Student: One lysine on this target sits surrounded by acidic antibody side chains. The target is the Acinetobacter tellurium resistance protein TerC, and the binder is an Fv.

Target: MTYTELQIKLLEMGLSIKDLATLLGMNPNSITNYKSAGIIPLNLAITVTLIANLKKVDLSPEEIINEVKRRHANNLIENN

Starting Fv: VH: QITLKESGPTLVKPTQTLTLTCTFSGFSLSTGDQSVSWIRQPPGKALEWLASIYFNDFKIYNPSLKSRLTVTKDTSKNQVVLTMTNMDPVDTATYYCARLNTRLGAYWGQGTLVTVSS VL: DIQMTQSPSSLSTSVGDRVTITCRASQDIGGDVAWYQQKPGKAPKLLIYDADKLESGVASRFSGSGSGTDFTFTISSLQPEDVATYFCQQEETLLYTFGQGTKLEIK

Backbone model:
């Protein structure tokens, strides 16, 4: 996925770069820094593609992702 | 060397449909994050983006003008075509085709003045 | 839509002076700003991209800075050939928008 393809996907979903960064717990600048390279990391490309497909079938990516975040935070507490 | 050139009528009557062709060279609109955009500038006024078409045939239009605009491409001829319906005297402007992607390099055609008058 | 508000609308100054033009975005656009020069009867020419990066072949007296919503374009020492209109453009979204322009003249 190129940076331009990311912008197209986000536009189709009605999301900004900032919205995506907030959803994924990332700094917006970490995403916009890929603009000069022209390609984004494979894991980010997979994640964005899955988010887009969830929206196509009327599932909430936000609910799914936020549940993963909550469980991850709990796991860090329970395993220190 | 990258070039773009606009062609089409310079005088259009109110209510008519404007069709402009952008012929470009030095890149292909089939791969590589490539896109071509249409921009207009009324005399003495600001630039207004109209539409873009991408290498993967994704098309995007200025929301205020979307109902009047169609953009298509012919990748084998290195051409992009803009159609704008229901022309009005306020649409009098210089029309540019351009590649606006600054990572790949921004290039503009020379522009063509389109006058809409009875 | 992201609105780009440019200031001042016109500026008259002397050769050798420092010129500063500002652009404000209606929302946070990171560093996704380009600056263009347009001379009468000509297409725009890209000077600065990504807020602060100089385009190849552009004189080093041109510079840009800023992030978020507030951006600055600077000519360190105005030359006679710099008489033109200058525009900012956002490319954070593919719905490109331009500032209304700053007409730069020499006294």
């Amino acid at each position: 996925m190129t940076y331009t393809e990311l912008q197209i996907k986000l536009l189709e979903m009605g999301l900004s770069i900032k919205d995506l960064a907030t959803l994924l717990g990332m700094n917006p600048n970490s995403i916009t820094n890929y603009k000069s390279a022209g390609i984004i990391p494979l894991n980010l490309a997979i994640t964005v593609t899955l988010i887009a497909n969830l929206k196509k079938v009327d599932l909430s990516p936000e609910e799914i992702i936020n549940e993963v975040k909550r469980r991850h935070a709990n796991n860090l507490i329970e395993n220190n | 060397q990258i070039t773009l050139k606009e062609s089409g009528p310079t005088l259009v009557k109110p209510t008519q449909t404007l069709t402009l062709t952008c012929t470009f060279s030095g890149f292909s609109l089939s791969t590589g994050d490539q896109s071509v955009s249409w921009i207009r500038q009324p005399p003495g006024k600001a630039l207004e983006w109209l539409a873009s078409i991408y290498f993967n045939d994704f098309k995007i239009y200025n929301p205020s003008l979307k109902s009047r605009l169609t953009v298509t491409k012919d990748t084998s001829k290195n051409q992009v075509v803009l159609t704008m319906t229901n022309m009005d005297p306020v649409d009098t402007a210089t029309y540019y085709c351009a590649r606006l992607n600054t990572r790949l390099g921004a290039y503009w055609g020379q522009g063509t003045l389109v006058t809409v008058s009875s | 839509d992201i609105q780009m508000t440019q200031s001042p609308s016109s500026l008259s100054t002397s050769v050798g002076d420092r010129v500063t033009i500002t652009c404000r975005a209606s929302q946070d656009i990171g560093g996704d700003v380009a600056w263009y020069q347009q001379k009468p009867g000509k297409a725009p020419k890209l000077l600065i991209y990504d807020a602060d990066k100089l385009e190849s072949g552009v004189a080093s007296r041109f510079s840009g800075s800023g992030s978020g919503t507030d951006f600055t374009f600077t000519i360190s020492s105005l030359q006679p050939e710099d008489v033109a209109t200058y525009f900012c453009q956002q490319e954070e979204t593919l719905l490109y928008t331009f500032g209304q322009g700053t007409k730069l003249e020499i006294k």

How do we compare its variants?

Tutor: Each step is compared with the reference, the best design so far. Structures and binding changes alike come from computation, not from experiments. HC and LC mark the binder's heavy and light chains, each numbered sequentially; unmarked residues are the target's. Your lysine, Lys35, forms salt bridges with LC Asp32, LC Asp50 and LC Glu91, while CDR-H2 lies against the helix carrying Thr4, Glu5, Ile8 and Leu11.

Student: What does HC Tyr54Phe do?

Tutor: Predicted binding is about the same, so the reference stays. Either ring rests against Thr4 and Ile8, suggesting that the hydroxyl adds little.

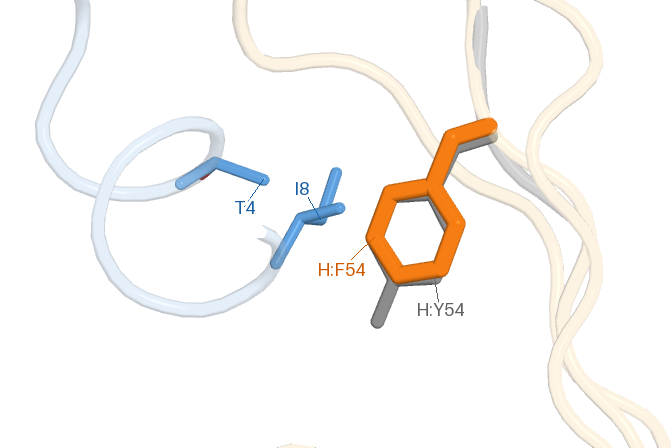
HC Tyr54Phe beside Thr4 and Ile8, with the old side chain gray, the new one orange and target residues blue. Throughout, dashed lines are the polar contacts of just the one model drawn; the text counts only contacts that most of the models share.

Student: And HC Asp33Ser/Phe58Trp/Arg103Glu?

Tutor: The calculation strongly disfavors it. In the reference, HC Asp33 hydrogen-bonds to Thr2, HC Phe58 covers Ile8, Leu11 and Glu12, and HC Arg103 meets Ser36 and Gly38. The variant cannot be placed reliably, so its contacts are unknown and no single substitution takes the blame.

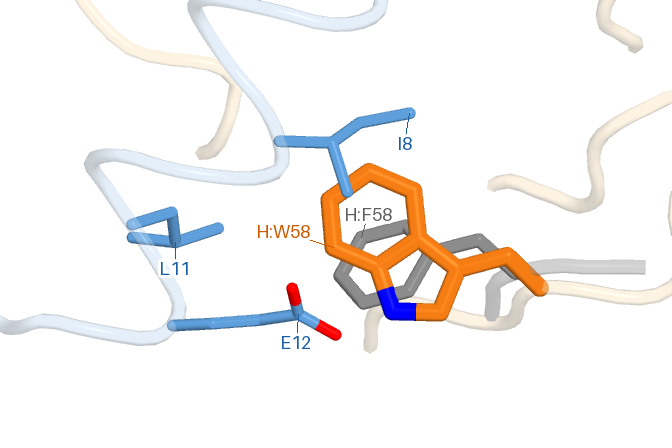
HC Phe58Trp, overlaid on the reference pose, with Ile8, Leu11 and Glu12.

Student: What about LC Glu92Tyr?

Tutor: It is predicted to bind more tightly and becomes the reference. This CDR-L3 position keeps its backbone hydrogen bond to Gln7 and gains contact with Thr32, while LC Asp32 settles against Lys35. The ring probably covers surface that glutamate leaves open.

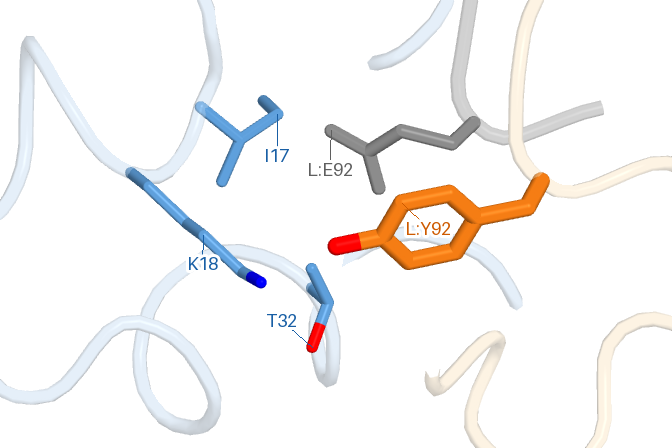
LC Glu92Tyr with Ile17, Lys18 and Thr32.

Student: How does HC Phe55Arg fare?

Tutor: It is predicted to bind more weakly. Arginine forms a salt bridge with Glu5, where phenylalanine simply lies against it. Apparently the charge pair does not repay the loss of the ring's broad face.

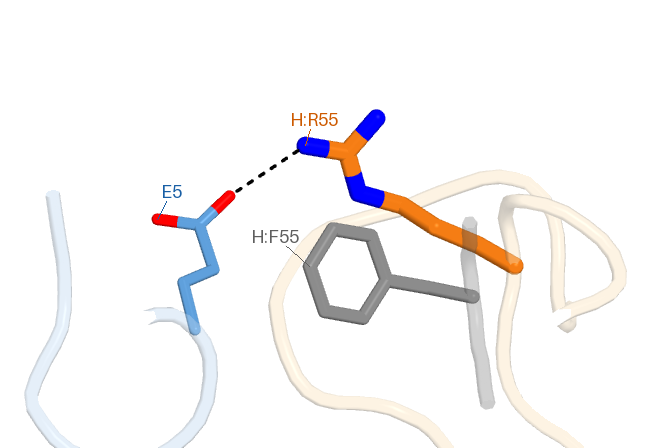
HC Phe55Arg beside Glu5.

Student: And HC Tyr54Ala with LC Leu94Tyr?

Tutor: That pair is heavily disfavored by the calculation, with no trustworthy bound arrangement. Alanine removes the ring over Thr4 and Ile8, and tyrosine adds bulk where leucine meets Gln7 and Leu11. A gap, crowding or both could be responsible.

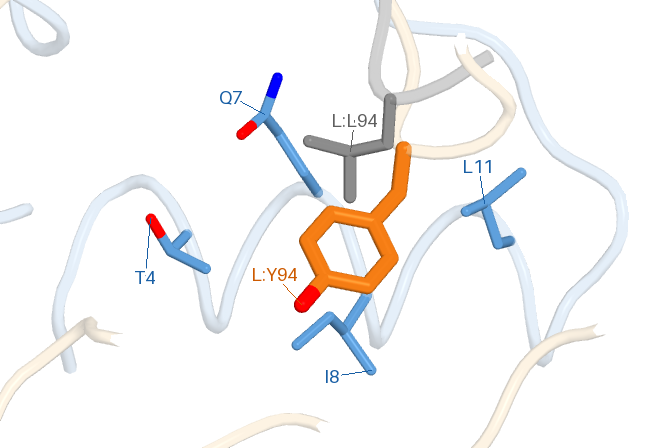
LC Leu94Tyr with Thr4, Gln7, Ile8 and Leu11.

Student: What happens with HC Ile60Val and LC Asp32Asn/Glu91Arg?

Tutor: Predicted binding is far weaker, and the docking is uncertain. The LC substitutions remove acidic partners of Lys35 and put a positive charge in that region, a plausible cause. Shortening HC Ile60, which touches Leu11, may also contribute.

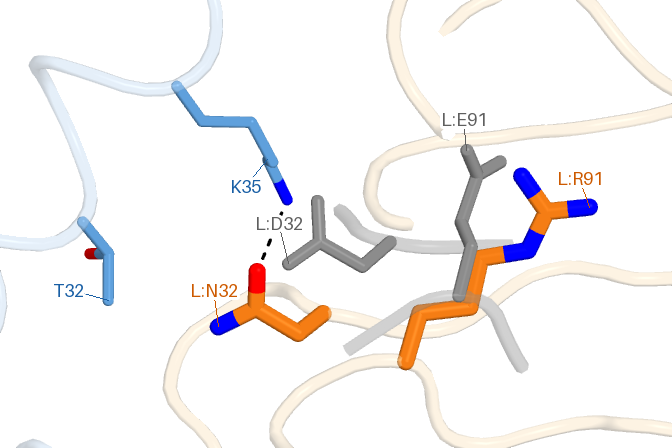
LC Asp32Asn/Glu91Arg with Thr32 and Lys35.

Student: And HC Tyr54Arg/Asn56Arg with LC Tyr92Phe?

Tutor: It too is strongly disfavored by the calculation and yields no dependable complex. Arginines replace the ring over Thr4 and Ile8 and an asparagine that only grazes Ile8, while the LC ring near Thr32 loses its hydroxyl. Charge may suit the nonpolar Ile8 poorly, but the effects are not separated.

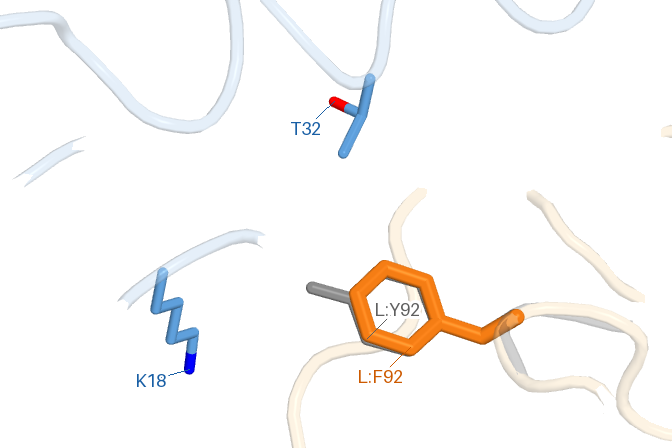
LC Tyr92Phe, overlaid on the reference pose, with Lys18 and Thr32.

Student: What about LC Glu91Gln/Tyr92His?

Tutor: The calculation finds little difference, and the reference stands. Glutamine gives up the Lys35 salt bridge; histidine keeps the backbone bond to Gln7 but loses Thr32. The contacts do not explain why these losses are tolerated.

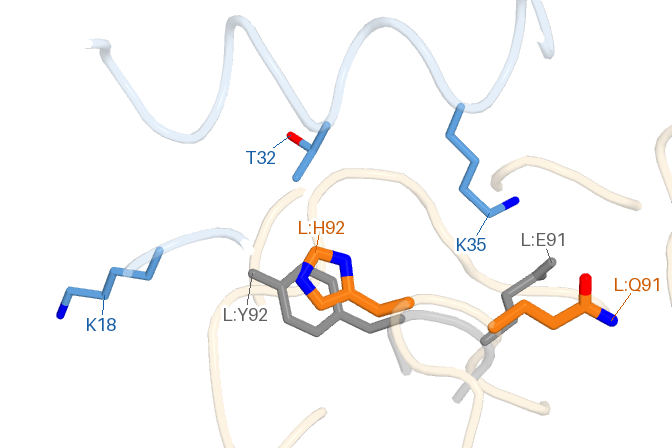
LC Glu91Gln/Tyr92His with Lys18, Thr32 and Lys35.

Student: And LC Tyr92Ala/Leu94Ile?

Tutor: This variant is predicted to bind more weakly. Alanine keeps the backbone bond but loses Thr32, isoleucine keeps Leu11 but loses Gln7, and HC Phe58 parts from Leu11. Thinner packing overall is the likely cost.

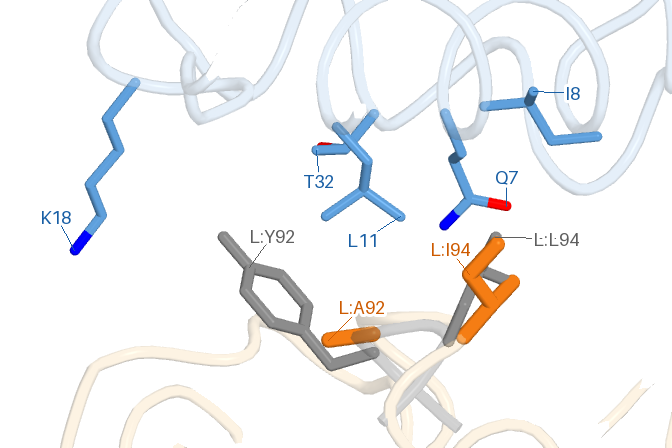
LC Tyr92Ala/Leu94Ile with Gln7, Ile8, Leu11, Lys18 and Thr32.

Student: How about HC Gly32Leu with LC Glu91Asp?

Tutor: The calculation favors it, and both substitutions carry forward. In CDR-H1, leucine reaches Thr2 and Glu5, where glycine has no lasting contact. The shorter aspartate preserves the Lys35 salt bridge. Added surface, a better-placed charge or both may help.

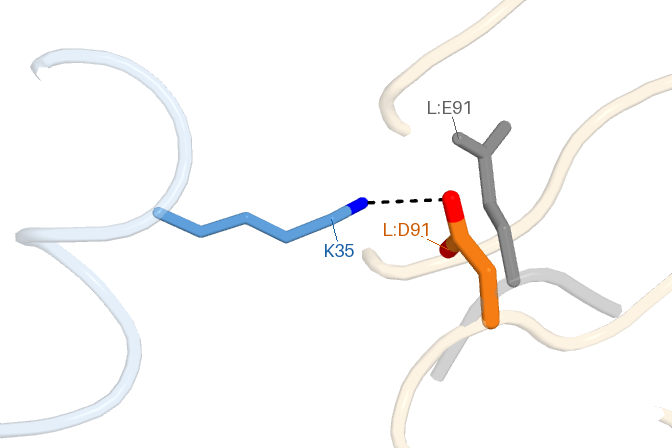
LC Glu91Asp beside Lys35.

Student: And HC Phe55His?

Tutor: Weaker binding is predicted. The smaller, more polar ring loses Glu5 and finds no steady partner. As with arginine, this suggests the position prefers a large, mostly nonpolar face.

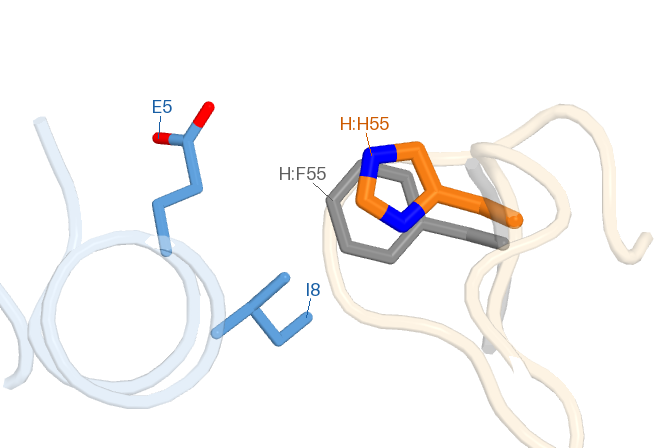
HC Phe55His with Glu5 and Ile8.

Student: What about HC Phe55Trp/Ala106Val with LC Gly30Leu?

Tutor: It is predicted to bind more tightly and takes over as the reference. Tryptophan spans Thr4 and Ile8 as well as Glu5. LC Leu30 lies against Pro28, whereas glycine only brushes Asn29, and nearby LC Asp28 gains a salt bridge to Lys18. HC position 106 has no steady contact either way.

There are trades: HC Leu32 loses Glu5, LC Asp32 fits less closely against Lys35, and LC Tyr92 loses its Gln7 bond, now lying along Ser16 and Ile17 and hydrogen-bonding to the Lys18 backbone. Broader coverage probably outweighs the losses, though no substitution earns the credit alone.

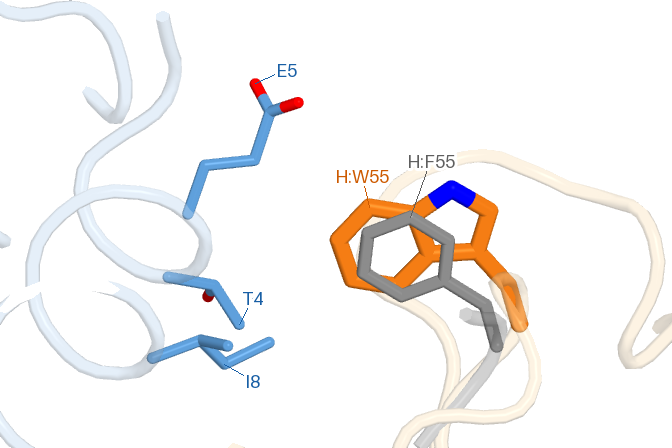
HC Phe55Trp with Thr4, Glu5 and Ile8.

Student: And HC Ile60Pro/Thr102Pro/Arg103Ile?

Tutor: Predicted binding hardly changes, so the reference stays. HC Pro60 retains only a faint touch on Leu11, HC Pro102 loses threonine's marginal contact with Lys35, and HC Ile103 skims Lys35 and Ser36 instead of covering Ser36 and Gly38. Even the LC Asp91 salt bridge goes. Nothing in the contacts accounts for this tolerance.

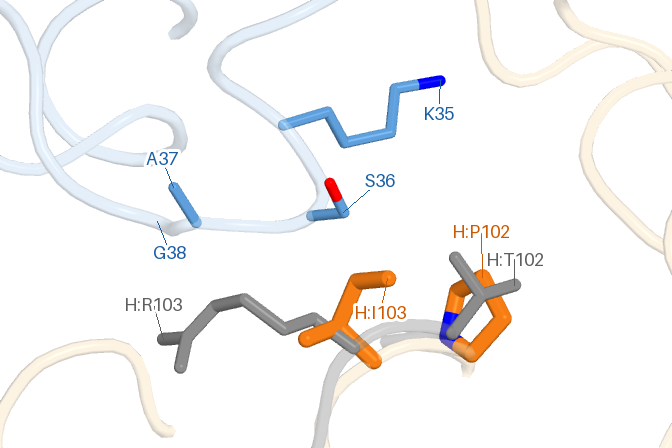
HC Thr102Pro/Arg103Ile with Lys35, Ser36, Ala37 and Gly38.

Student: What does LC Asp91Ala/Tyr92Lys do?

Tutor: It is predicted to bind far more weakly. Alanine offers Lys35 a backbone hydrogen bond in place of a salt bridge. Lysine regains the Gln7 bond but abandons Ser16, Ile17 and Lys18, and contacts shift on both chains. Since other variants tolerate losing that salt bridge, exchanging a ring for a positive charge near Lys18 may matter, but this step cannot isolate it.

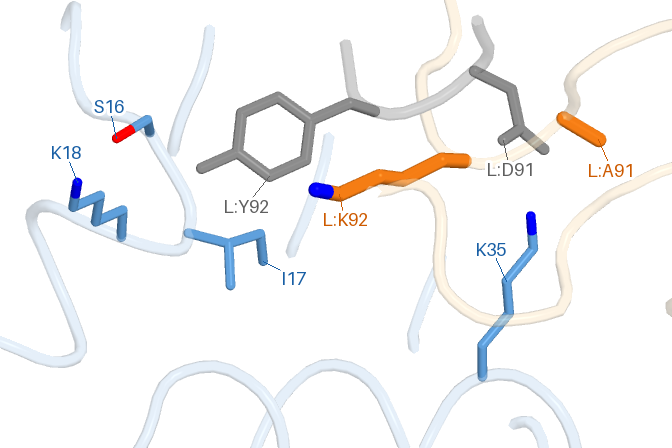
LC Asp91Ala/Tyr92Lys with Ser16, Ile17, Lys18 and Lys35.

Student: And LC Leu30Met?

Tutor: The calculation rates it about level, so leucine stays. Methionine reaches Asn29 and Thr32 as well as Pro28. Perhaps its flexibility offsets the extra contact.

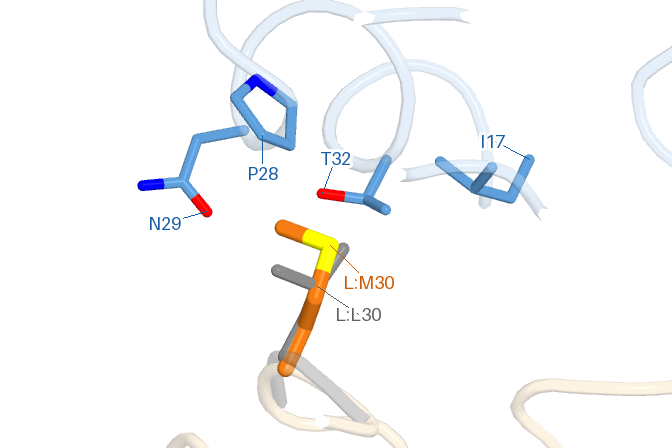
LC Leu30Met with Ile17, Pro28, Asn29 and Thr32.

Student: How about HC Asp33Glu/Arg103Thr with LC Asp50Leu?

Tutor: That combination is disfavored by the calculation. HC Glu33 adds a hydrogen bond to Thr4 but brings its negative charge near Glu5. HC Thr103 trades Ser36 and Gly38 for a bond to the Lys35 backbone, and LC Leu50 forfeits a salt bridge to that lysine. The electrostatic costs plausibly exceed the gains.

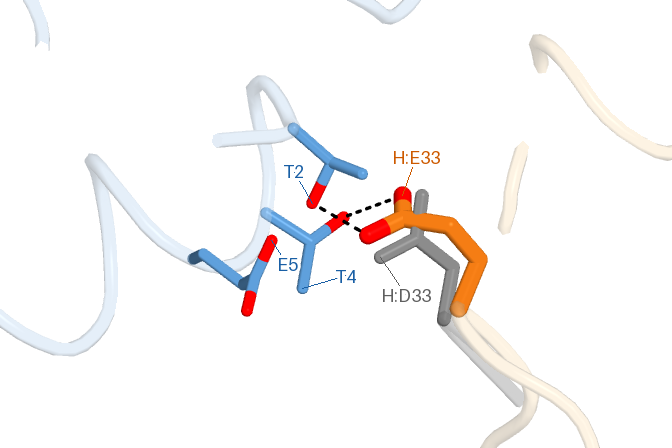
HC Asp33Glu with Thr2, Thr4 and Glu5.

Student: And LC Lys53Gly?

Tutor: Predicted binding is essentially unchanged, and the reference holds. This CDR-L2 lysine only grazes Ser36, so glycine, with no steady contact, seems to give up little.

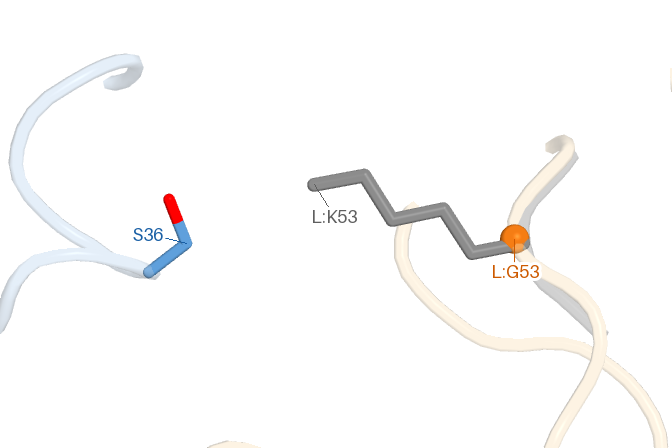
LC Lys53Gly beside Ser36.

Student: Which design ranks best overall?

Tutor: The one carrying HC Gly32Leu/Phe55Trp/Ala106Val and LC Gly30Leu/Glu91Asp/Glu92Tyr. It is predicted to bind far more tightly than the start, with a confidently modelled interface.

Its sequence: VH: QITLKESGPTLVKPTQTLTLTCTFSGFSLSTLDQSVSWIRQPPGKALEWLASIYWNDFKIYNPSLKSRLTVTKDTSKNQVVLTMTNMDPVDTATYYCARLNTRLGVYWGQGTLVTVSS VL: DIQMTQSPSSLSTSVGDRVTITCRASQDILGDVAWYQQKPGKAPKLLIYDADKLESGVASRFSGSGSGTDFTFTISSLQPEDVATYFCQQDYTLLYTFGQGTKLEIK

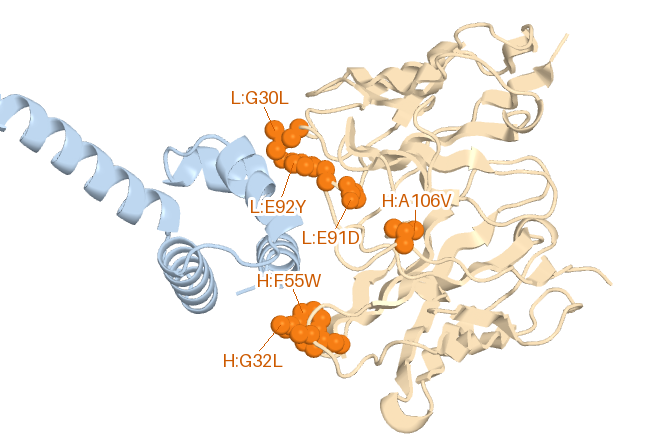
The final complex, with the target pale blue, the binder pale orange and side chains that differ from the start as orange spheres.

Student: So what does this target want from a binder?

Tutor: The predictions favor acidic side chains around Lys35, at LC 32, 50 and 91, although the salt bridge from LC 91 is sometimes dispensable. Over the helix from Thr4 to Glu12, they favor aromatics: tyrosine or phenylalanine at HC 54, with tryptophan at HC 55 and phenylalanine at HC 58 in the best design. Tyrosine beats glutamate at LC 92. At the edges, that design sets HC Leu32 and HC Asp33 against Thr2, LC Leu30 against Pro28 and LC Asp28 against Lys18, while LC Leu94 and LC Leu95 cover Gln7, Ile8 and Leu11.

The predictions argue against arginine or histidine at HC 55. Less certainly, because the substitutions come in groups, they also argue against removing the rings at HC 54 or LC 92, and against placing like charges beside Lys35, Lys18 or Glu5.